Scientist: The target is a class I SAM-dependent methyltransferase from Bacillus, possibly one domain of it.

Target sequence: MPINKNDLELFKDFLSDKSIDNQSEKWGIFADLTVANTIKSIANSKGISSFILSTTDIWNLKEQICIHEISTLFITSQWVQTANLLQWECPSFHTYVCIGLEEPYTIEETKTNQLMNASLWDIINRRAKNNISAGGWFSSYTGESFSQQEMDEYVLNTKHKVVPYLSPNFDVLEIGCASGLTMYSLAPYVKTYTGIDMSKQMISQNQLIIKKQGISNIKVMCLEADQIEQLSPQEFNVIVMNSVSQYFHGYNYLRKIIKKMISLLPKTGIIFIGDVMDIKHKENLINSLKEFKKNNPKMQHQVKTQFENELFIPKDFFYDLQIESYEIIEEVIISDKNGAISNELRDFRYDVILKVDKLNSKRNNNNNFKQKKQYGYIFKSF

Starting binder sequence: MSRFLVIEDPDAVLVVRARPGRLRLAFRLRRGGRLFVIRRTYRADGFFTDEEILRLARRLLREFR

The two are predicted to dock like this:
């Protein structure tokens, strides 16, 4: 819905002549023209330089923010994902102010990720000769499958981080179980292990292996990540999503999936989100691949140097998620990938543990803004 | 090491997360059928003290409350 005259007066009153101390030396404005003109008028009345931004190109926005030394950005709800990304990456830009009708973190991305495609993963699995290639584990450098030693380190890294949270009495869910590398390594430590994947072919292959090997505690199902609320609520003590987030449509989609995962946990639980592509290392990854391509001309057609579809996620996204869900997400633990072998799985990605505690409800019995101290852990963590 | 300060009433929430070198403030206010979302970051060498966290939280509330 467009912003009407009453909304503009509310916004003007919101920015009224309370002291905005040394905050907004220079304002950027990314909104429709009516809102933008109102904000510019307010800035002029306060003697603040302001710049209306009209491009949707993220690179041009970064450049304008840096060139004009914009400290505060005024936006409408549809731009909040862009503003967060800019704020995580542009240190001179320290404040944004968003006006909207609805929660901006639920606005779905308009562009879909083409790698979220069951047919693609079915084909990869059908053509594979081993469990590594069956899960799509190919080097961006060579186009060949990762070695068994490389995948052993990948599995061991996950195991060392997740097993301490497992129990023979726990039910565990894995989202995106693929050919089962993580699933088969963790299942011996739990009561039941449920694996889901969007690829019917991946699930069929796992069902055959489970039957032939007589594994009694693993179940697999063909489900997409956004369908997991079909599963029984509060039934899983631990949820694992390893090497999946790069296929998601965007940050709000990831928020949606995490909220759905939380609904499947009981009062307390653990979410492991592993092998996350780090946006801080994206340029280094691409430069490493371009150098490899130059130095290996016989392999030029095999080297992947473009990552337009993969979602790269700043670590700050997860720290912000904790703020957004402060009543529920008790702790965010971010860790590097462990291993002796230098490769793209180790050097450009990270792992996340979200500790969830639904019993940590916040209490605020005042209409005035007063400090609320949560007893114990969160407020007194150093 | 992270510390949290939460200030809330029925129509507004301020959450502040302090970690070494970084203070992140998230303020949400529902007013007149609109949702106002403010995100602010302060950077410093070292840790933010409890007094600095409270002062900066109160500054944001004065500006946008």
């Amino acid at each position: 819905m467009p912003i009407n005259k009453n909304d503009l007066e509310l916004f003007k009153d919101f920015l009224s002549d309370k002291s905005i101390d040394n905050q907004s030396e220079k304002w950027g404005i990314f909104a429709d023209l009516t809102v933008a003109n109102t904000i510019k008028s307010i800035a002029n009345s306060k003697g603040i330089s302001s710049f209306i931004l009209s491009t949707t190109d993220i690179w041009n926005l970064k450049e304008q923010i840096c060139i004009h030394e914009i400290s505060t950005l005024f936006i409408t709800s549809q731009w909040v994902q862009t503003a967060n990304l800019l704020q995580w990456e542009c240190p001179s830009f320290h404040t944004y102010v968003c006006i909207g009708l609805e929660e901006p973190y639920t606005i779905e991305e308009t562009k879909t990720n083409q790698l979220m495609n069951a047919s693609l993963w079915d084909i990869i699995n059908r053509r594979a000769k081993n469990n590594i290639s069956a899960g799509g584990w190919f080097s961006s450098y060579t186009g060949e499958s990762f070695s068994q030693q490389e995948m052993d380190e990948y599995v061991l890294n996950t195991k060392h981080k997740v097993v301490p949270y497992l129990s023979p009495n726990f039910d565990v869910l894995e989202i995106g179980c693929a050919s089962g590398l993580t699933m088969y390594s963790l299942a011996p430590y739990v009561k039941t292990y449920t694996g889901i994947d969007m690829s019917k072919q991946m699930i069929s292959q796992n069902q055959l292996i489970i039957k032939k090997q007589g594994i009694s505690n693993i179940k697999v199902m063909c489900l997409e990540a956004d369908q997991i609320e079909q599963l029984s609520p509060q039934e899983f003590n631990v949820i694992v999503m390893n090497s999946v987030s790069q296929y998601f449509h965007g940050y709000n989609y990831l928020r949606k999936i995490i909220k759905k995962m939380i609904s499947l946990l009981p009062k307390t639980g653990i979410i492991f989100i592993g092998d996350v592509m780090d946006i801080k290392h994206k340029e280094n990854l691409i430069n490493s691949l371009k150098e490899f391509k130059k130095n290996n001309p016989k392999m030029q057609h095999q080297v992947k140097t473009q990552f337009e579809n993969e979602l790269f996620i700043p670590k700050d996204f997860f720290y912000d998620l904790q703020i957004e869900s402060y009543e529920i997400i008790e702790e965010v633990i971010i860790s590097d990938k462990n291993g002796a072998i230098s490769n793209e799985l180790r050097d450009f990605r990270y792992d996340v543990i979200l500790k969830v505690d639904k019993l940590n409800s916040k209490r605020n019995n005042n209409n005035n803004f007063k400090q609320k101290k949560q007893y114990g852990y969160i407020f007194k963590s150093f | 090491m992270s510390r949290f300060l939460v200030i809330e009433d029925p129509d507004a929430v301020l959450v502040v997360r302090a970690r070494p070198g970084r203070l992140r403030l998230a303020f949400r206010l529902r007013r007149g059928g609109r949702l106002f979302v403010i995100r602010r970051t302060y950077r410093a060498d070292g840790f933010f003290t409890d007094e600095e966290i409270l002062r900066l939280a109160r500054r944001l509330l004065r500006e946008f409350r």

The structures here, and the verdicts on binding, are computer predictions; nobody has measured either. First mutant: Glu8Arg/Leu61Ile, on the binder's first strand and its helix. Claim: it is predicted to bind better than the start. Agree or disagree?

Colleague: Disagree; it is predicted to bind far worse, so the start remains the running best. Binder Glu8 hydrogen-bonds to target Tyr326, though it also sits near the like-charged target Glu327. Arg8 has no steady contact with the target, and the whole pose shifts. Losing the Tyr326 bond may matter more than relieving the repulsion. Residue 61 touches nothing steadily before or after.

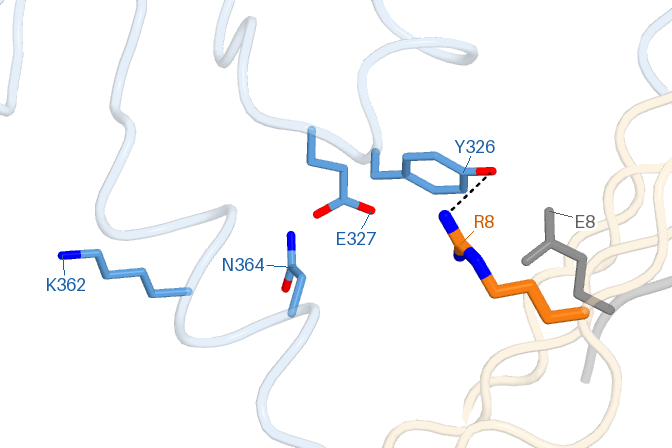
Close-up of Glu8Arg near target Tyr326 and Glu327, with the old side chain gray, the new one orange and the target's residues blue. These views use one predicted model apiece and draw its polar contacts as dashes; the text follows the consensus of the predictions, so the two can differ.

Scientist: Next, Val6Ala/Arg30His, on strands 1 and 3. I'm tempted to drop it from the panel. Would that mean missing a better predicted binder?

Colleague: No, drop it; predicted binding declines sharply, and the start carries on. Binder Val6 packs against target Tyr326, while Ala6 makes no steady contact, plausibly because its side chain is too small. His30 only grazes Tyr326, where Arg30 had no steady contact. The pose moves as well, and Glu8 loses its bond to Tyr326.

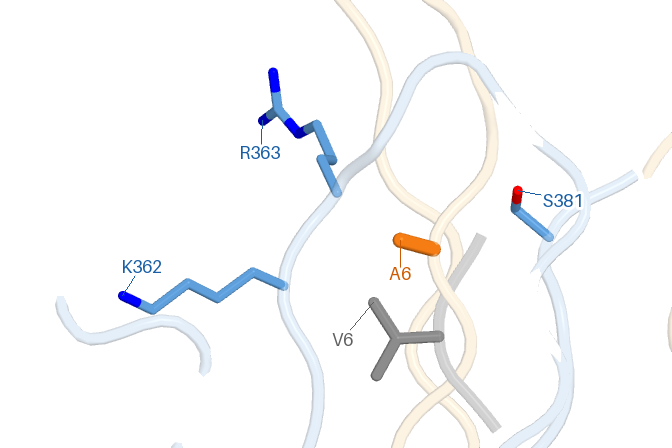
Close-up of Val6Ala, the old binder laid onto the new pose, with target Lys362, Arg363 and Ser381.

Scientist: Val6Thr/Phe36Ala changes position 6 again, plus one on strand 4. Does it hurt or help predicted binding?

Colleague: It hurts, by a large margin, so the start is still the running best. Thr6 keeps the packing on target Tyr326. The bigger change is at 36: Phe36 packs among target Leu10, Phe11, Phe14 and Ile99, whereas Ala36 makes only slight contact there. Losing a large aromatic side chain from a greasy pocket is a likely cause, though the two swaps aren't separated.

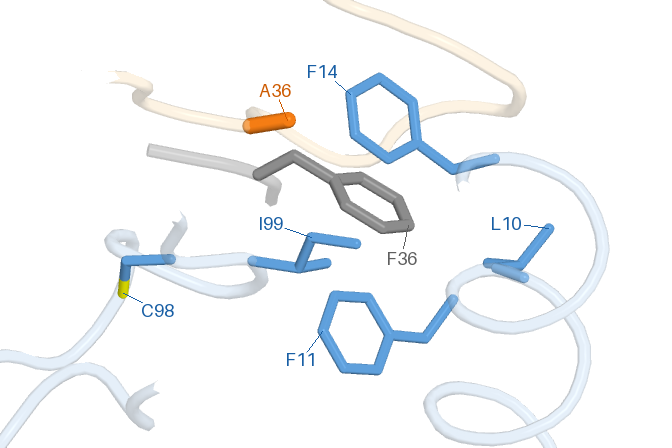
Close-up of Phe36Ala with target Leu10, Phe11, Phe14, Cys98 and Ile99.

Scientist: Now Arg39Met/Phe64Tyr, on strand 4 and the helix. How is it predicted to fare against the running best?

Colleague: It fares better, and this mutant becomes the running best. Arg39 has salt bridges with target Asp320 and Glu324 and a hydrogen bond to Tyr105; Met39 gives all of those up. It still packs on target Tyr96, and the binder's backbone there keeps its bonds to Gln87 and Tyr96. Tyr64 packs on target Phe14 and Val97, just as Phe64 did. The listed contacts don't explain the gain, and neither swap can claim it alone.

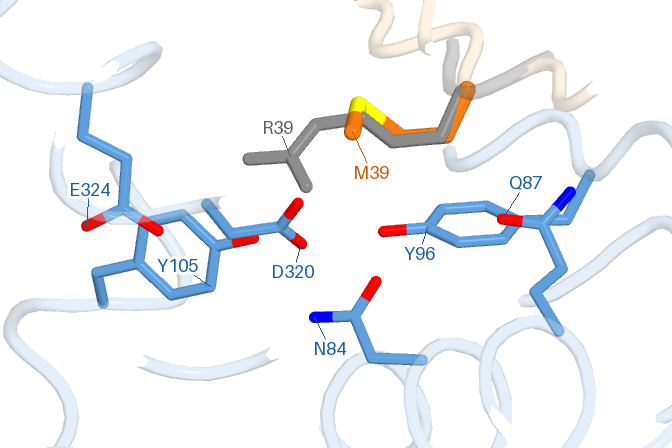
Close-up of Arg39Met with target Asn84, Gln87, Tyr96, Tyr105, Asp320 and Glu324.

Scientist: On top of that design, Arg17Leu/Arg31Tyr, on strands 2 and 3. Claim: it is predicted to be the better binder. Agree or disagree?

Colleague: Disagree; the prediction puts it about equal, so it isn't carried forward. Leu17 packs on target Tyr319 and Ile323, as Arg17 did. Arg31 packs on target Leu10 but lies near the like-charged Lys18; Tyr31 packs on Leu10, Asp13 and Phe14. The preserved packing probably helps the pair break even.

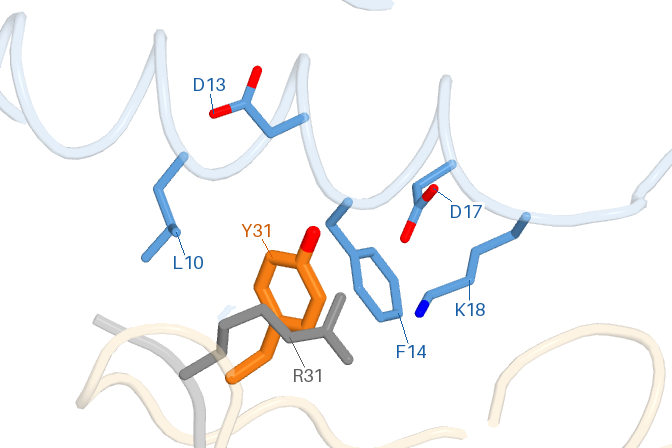
Close-up of Arg31Tyr with target Leu10, Asp13, Phe14, Asp17 and Lys18.

Scientist: Then Ile38Leu/Asp50Ser, on strand 4 and the helix. If I drop it, do I lose a better predicted binder?

Colleague: No, you lose nothing; it is predicted to bind far worse, and the running best stands. Ile38 packs on target Val97, and Leu38 reaches Phe14 and Thr95 too. Residue 50 has no steady contact either way. So the local contacts don't explain the drop. The pose does shift, and contacts elsewhere, including Val6 on Tyr326, disappear.

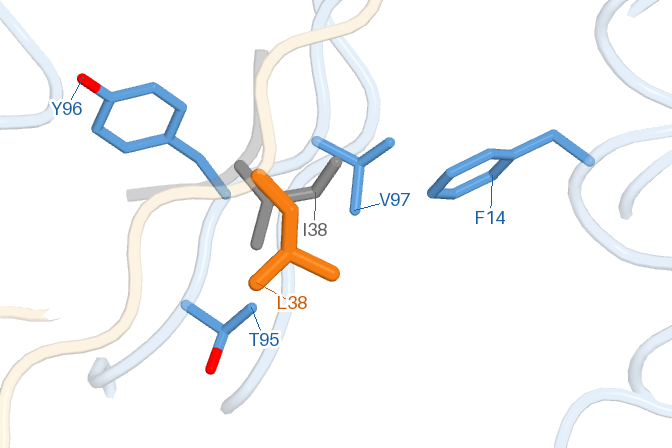
Close-up of Ile38Leu with target Phe14, Thr95, Tyr96 and Val97.

Scientist: Val15Leu/Leu35Met, on strands 2 and 4: does it hurt or help predicted binding?

Colleague: It hurts badly, so the running best is unchanged. Val15 packs on target Ile323 and Tyr326; Leu15 keeps only Ile323. Met35 retains the backbone bond to target Gly100 but loses Leu35's packing on Glu103. Nearby, binder Arg28 gives up its salt bridge with Glu103 and packs on Glu324 instead. That lost charge pairing may contribute, but the swaps came together.

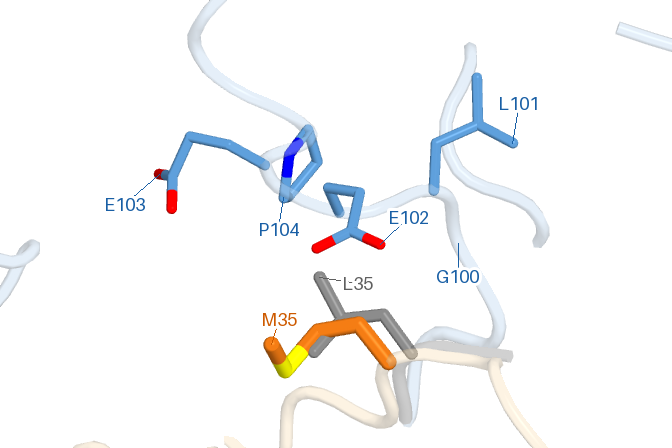
Close-up of Leu35Met with target Gly100, Leu101, Glu102, Glu103 and Pro104.

Scientist: Leu5Lys/Arg19Lys puts lysines on strands 1 and 2. Briefly, how is it predicted to compare?

Colleague: Far worse, and the running best holds. Leu5 packs on target Phe379, while Lys5 makes only faint contact with Glu327 and Tyr375. A charged side chain is probably a poor replacement for a greasy one there. Lys19 keeps the salt bridge with target Asp316 but loses Arg19's packing on Tyr319. The pose shifts too, so the blame can't be assigned to one swap.

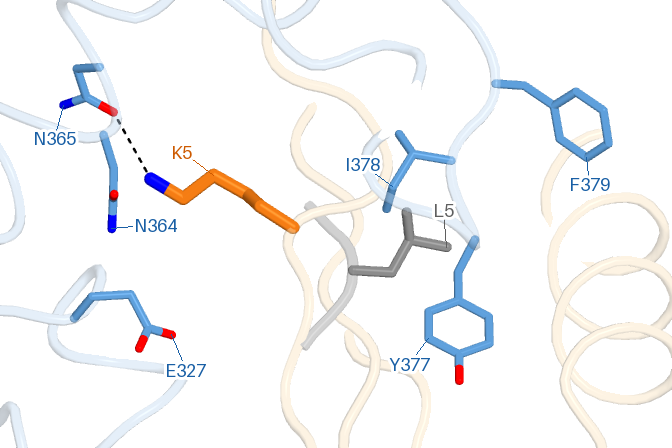
Close-up of Leu5Lys with target Glu327, Asn364, Asn365, Tyr377, Ile378 and Phe379.

Scientist: Phe4Leu/Leu54Glu, on strand 1 and the helix. Claim: predicted binding improves on the running best. Agree?

Colleague: Disagree; it's predicted to be about equal, so the running best stays put. Phe4 packs on target Gln322, and Leu4 touches that area only lightly. Leu54 packs on target Phe379, whereas Glu54 packs on Ile378. Elsewhere, binder Ser2 gains a hydrogen bond to Gln322 and Arg58 packs on Phe382, which may offset the weaker contact at 4.

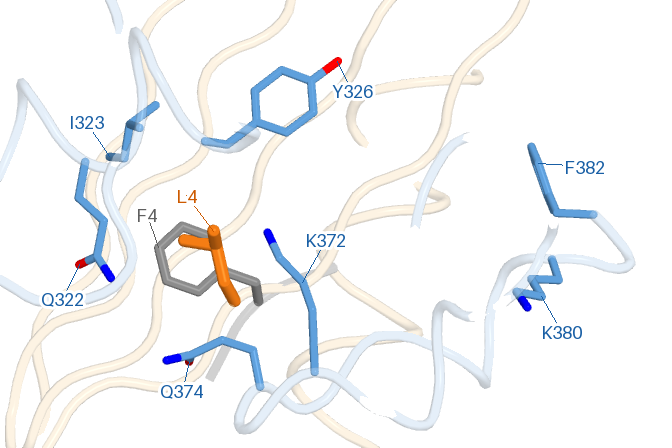
Close-up of Phe4Leu with target Gln322, Ile323, Tyr326, Lys372, Gln374, Lys380 and Phe382.

Scientist: Thr41His/Arg59Tyr, on strand 4 and the helix. Would leaving it out cost us a better predicted binder?

Colleague: No, leave it out; predicted binding falls a long way, and the running best is kept. His41 preserves the backbone bond to target His94 and adds packing on Gln87. Tyr59 hydrogen-bonds to the backbone of target Ser19, where Arg59 had no steady contact. Tyr64 loses its packing on Val97, but that alone hardly accounts for so large a drop.

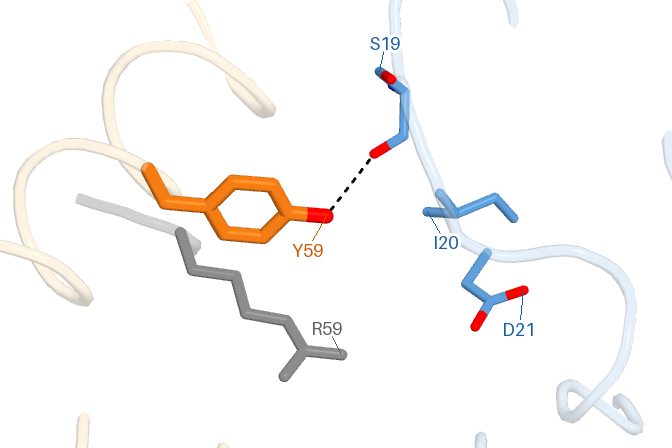
Close-up of Arg59Tyr with target Ser19, Ile20 and Asp21.

Scientist: Phe36Tyr/Thr41Asn returns to two strand 4 positions. Does it help or hurt predicted binding?

Colleague: It helps, and this mutant is the new running best. Tyr36 still packs on target Phe14 but no longer on Leu10, Phe11 or Ile99. Asn41 keeps the backbone bond to target His94, and its side chain adds a hydrogen bond to the backbone of Gln87. That polar contact may contribute, though the swaps aren't isolated. Binder Ala12 and Phe27 also gain packing on target Phe382.

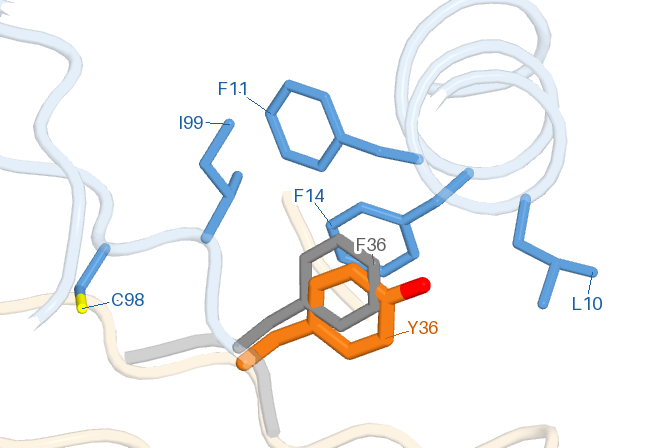
Close-up of Phe36Tyr with target Leu10, Phe11, Phe14, Cys98 and Ile99.

Scientist: Building on that, Arg24Phe/Phe27Leu, both on strand 3. How does the prediction rate it?

Colleague: Much worse, so it goes no further. Arg24 hydrogen-bonds to target Asn84 and Gln87, pairs with Asp320 and packs on Ile323; Phe24 has no steady contact. Leu27 also loses Phe27's packing on Phe382. Phenylalanine can't replace arginine's charge, a likely part of the loss, although the pose shifts as well.

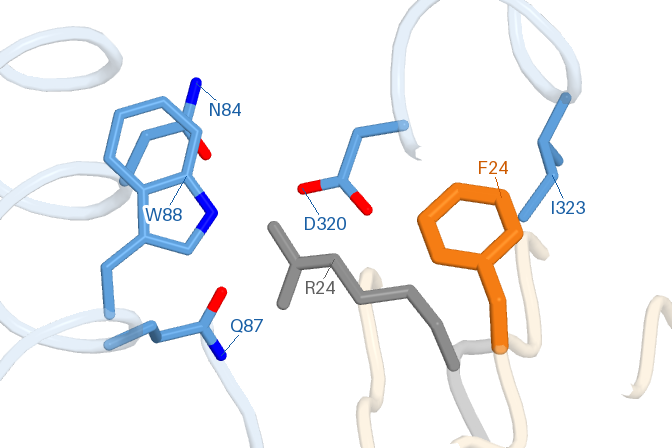
Close-up of Arg24Phe with target Asn84, Gln87, Trp88, Asp320 and Ile323.

Scientist: Arg17Val/Arg19Gln removes two charges from strand 2. Claim: it's predicted to bind better than the running best. Agree or disagree?

Colleague: Disagree; it is predicted to bind worse, and the running best remains. Arg17 hydrogen-bonds to target Gln322 and the backbone of Tyr319; Val17 only packs, on Gln322 and Ile323. Gln19 still packs on Tyr319 and bonds to Gln322, but loses the salt bridge with Asp316. Giving up positive charge beside that aspartate is a plausible cost.

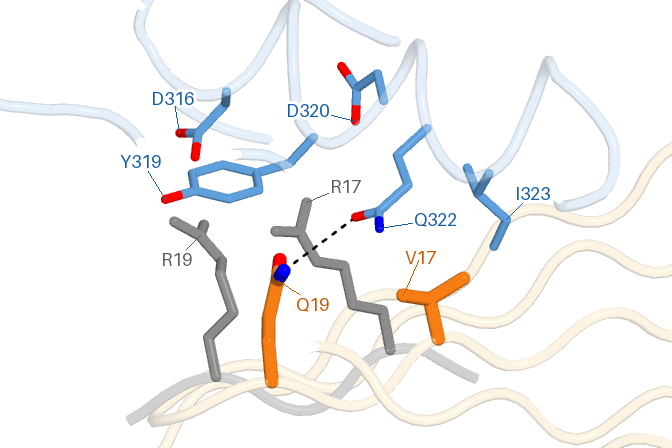
Close-up of Arg17Val and Arg19Gln with target Asp316, Tyr319, Asp320, Gln322 and Ile323.

Scientist: Val15Tyr/Arg28Asn, on strands 2 and 3. Should I worry about dropping a better predicted binder?

Colleague: No, drop it; it's predicted to bind far worse, and the running best is retained. Tyr15 packs on target Tyr326 but loses Ile323. Arg28 has a salt bridge with target Glu103, which uncharged Asn28 can't replace, a probable contributor. The pose shifts, and Phe4 loses backbone bonds to target Gly376 and Ile378.

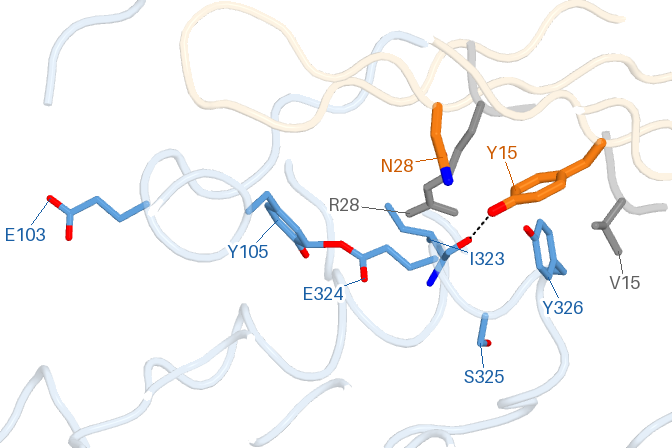
Close-up of Val15Tyr and Arg28Asn with target Glu103, Tyr105, Ile323, Glu324, Ser325 and Tyr326.

Scientist: Ser2Thr/Arg59Tyr, in the opening loop and on the helix: hurt or help, by prediction?

Colleague: It hurts, by a large margin, and the running best isn't replaced. In that design Ser2 has no steady contact, while Arg59 pairs with target Asp21. Tyrosine can't keep that salt bridge, which may matter. But the model settles on no trustworthy placement for this mutant, so its new contacts can't be read.

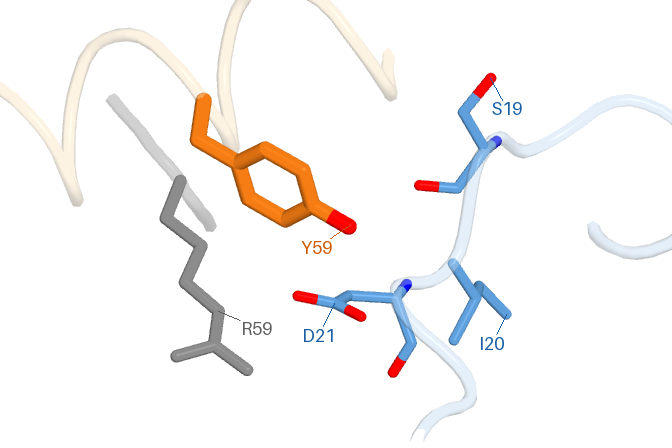
Close-up of Arg59Tyr, laid onto the earlier design's pose, with target Ser19, Ile20 and Asp21.

Scientist: Which design finishes best?

Colleague: The Phe36Tyr/Thr41Asn mutant, which also carries Arg39Met/Phe64Tyr. It is predicted to bind far better than the start.

Final binder sequence: MSRFLVIEDPDAVLVVRARPGRLRLAFRLRRGGRLYVIMRNYRADGFFTDEEILRLARRLLREYR

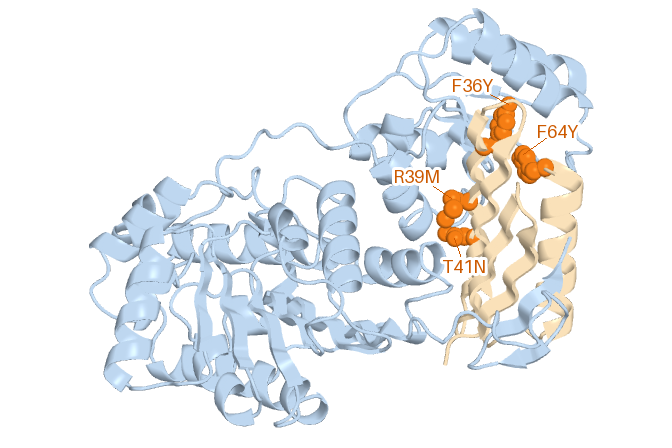
The whole final complex, target pale blue and binder pale orange, with the side chains that differ from the start as orange spheres.

Scientist: So what does this target want from a binder?

Colleague: The predictions favor a greasy first strand, with Leu5 and Val6 against the target's Tyr326 and its strand from Tyr377 to Lys380. Position 4 looks more forgiving. Glu8 is worth keeping for target Tyr326. They also favor arginines facing target acids: Arg19 to Asp316, Arg24 to Asp320, Arg28 to Glu103. Arg17 seems replaceable by leucine, but not by valine when Arg19 goes too.

On strand 4, keep an aromatic at 36, near target Phe14; tyrosine works in the best design. Met39 and Asn41 suit it too, as does Tyr64 on the helix, though each arrived with a partner.

Avoid lysine at 5, arginine at 8, alanine at 6 or 36, and phenylalanine at 24. Be wary of enlarging Val15 or replacing Ile38 with leucine. Tyr59 appears in two poor mutants, so it is suspect. Most of these swaps were paired, so treat them as leads, not isolated effects.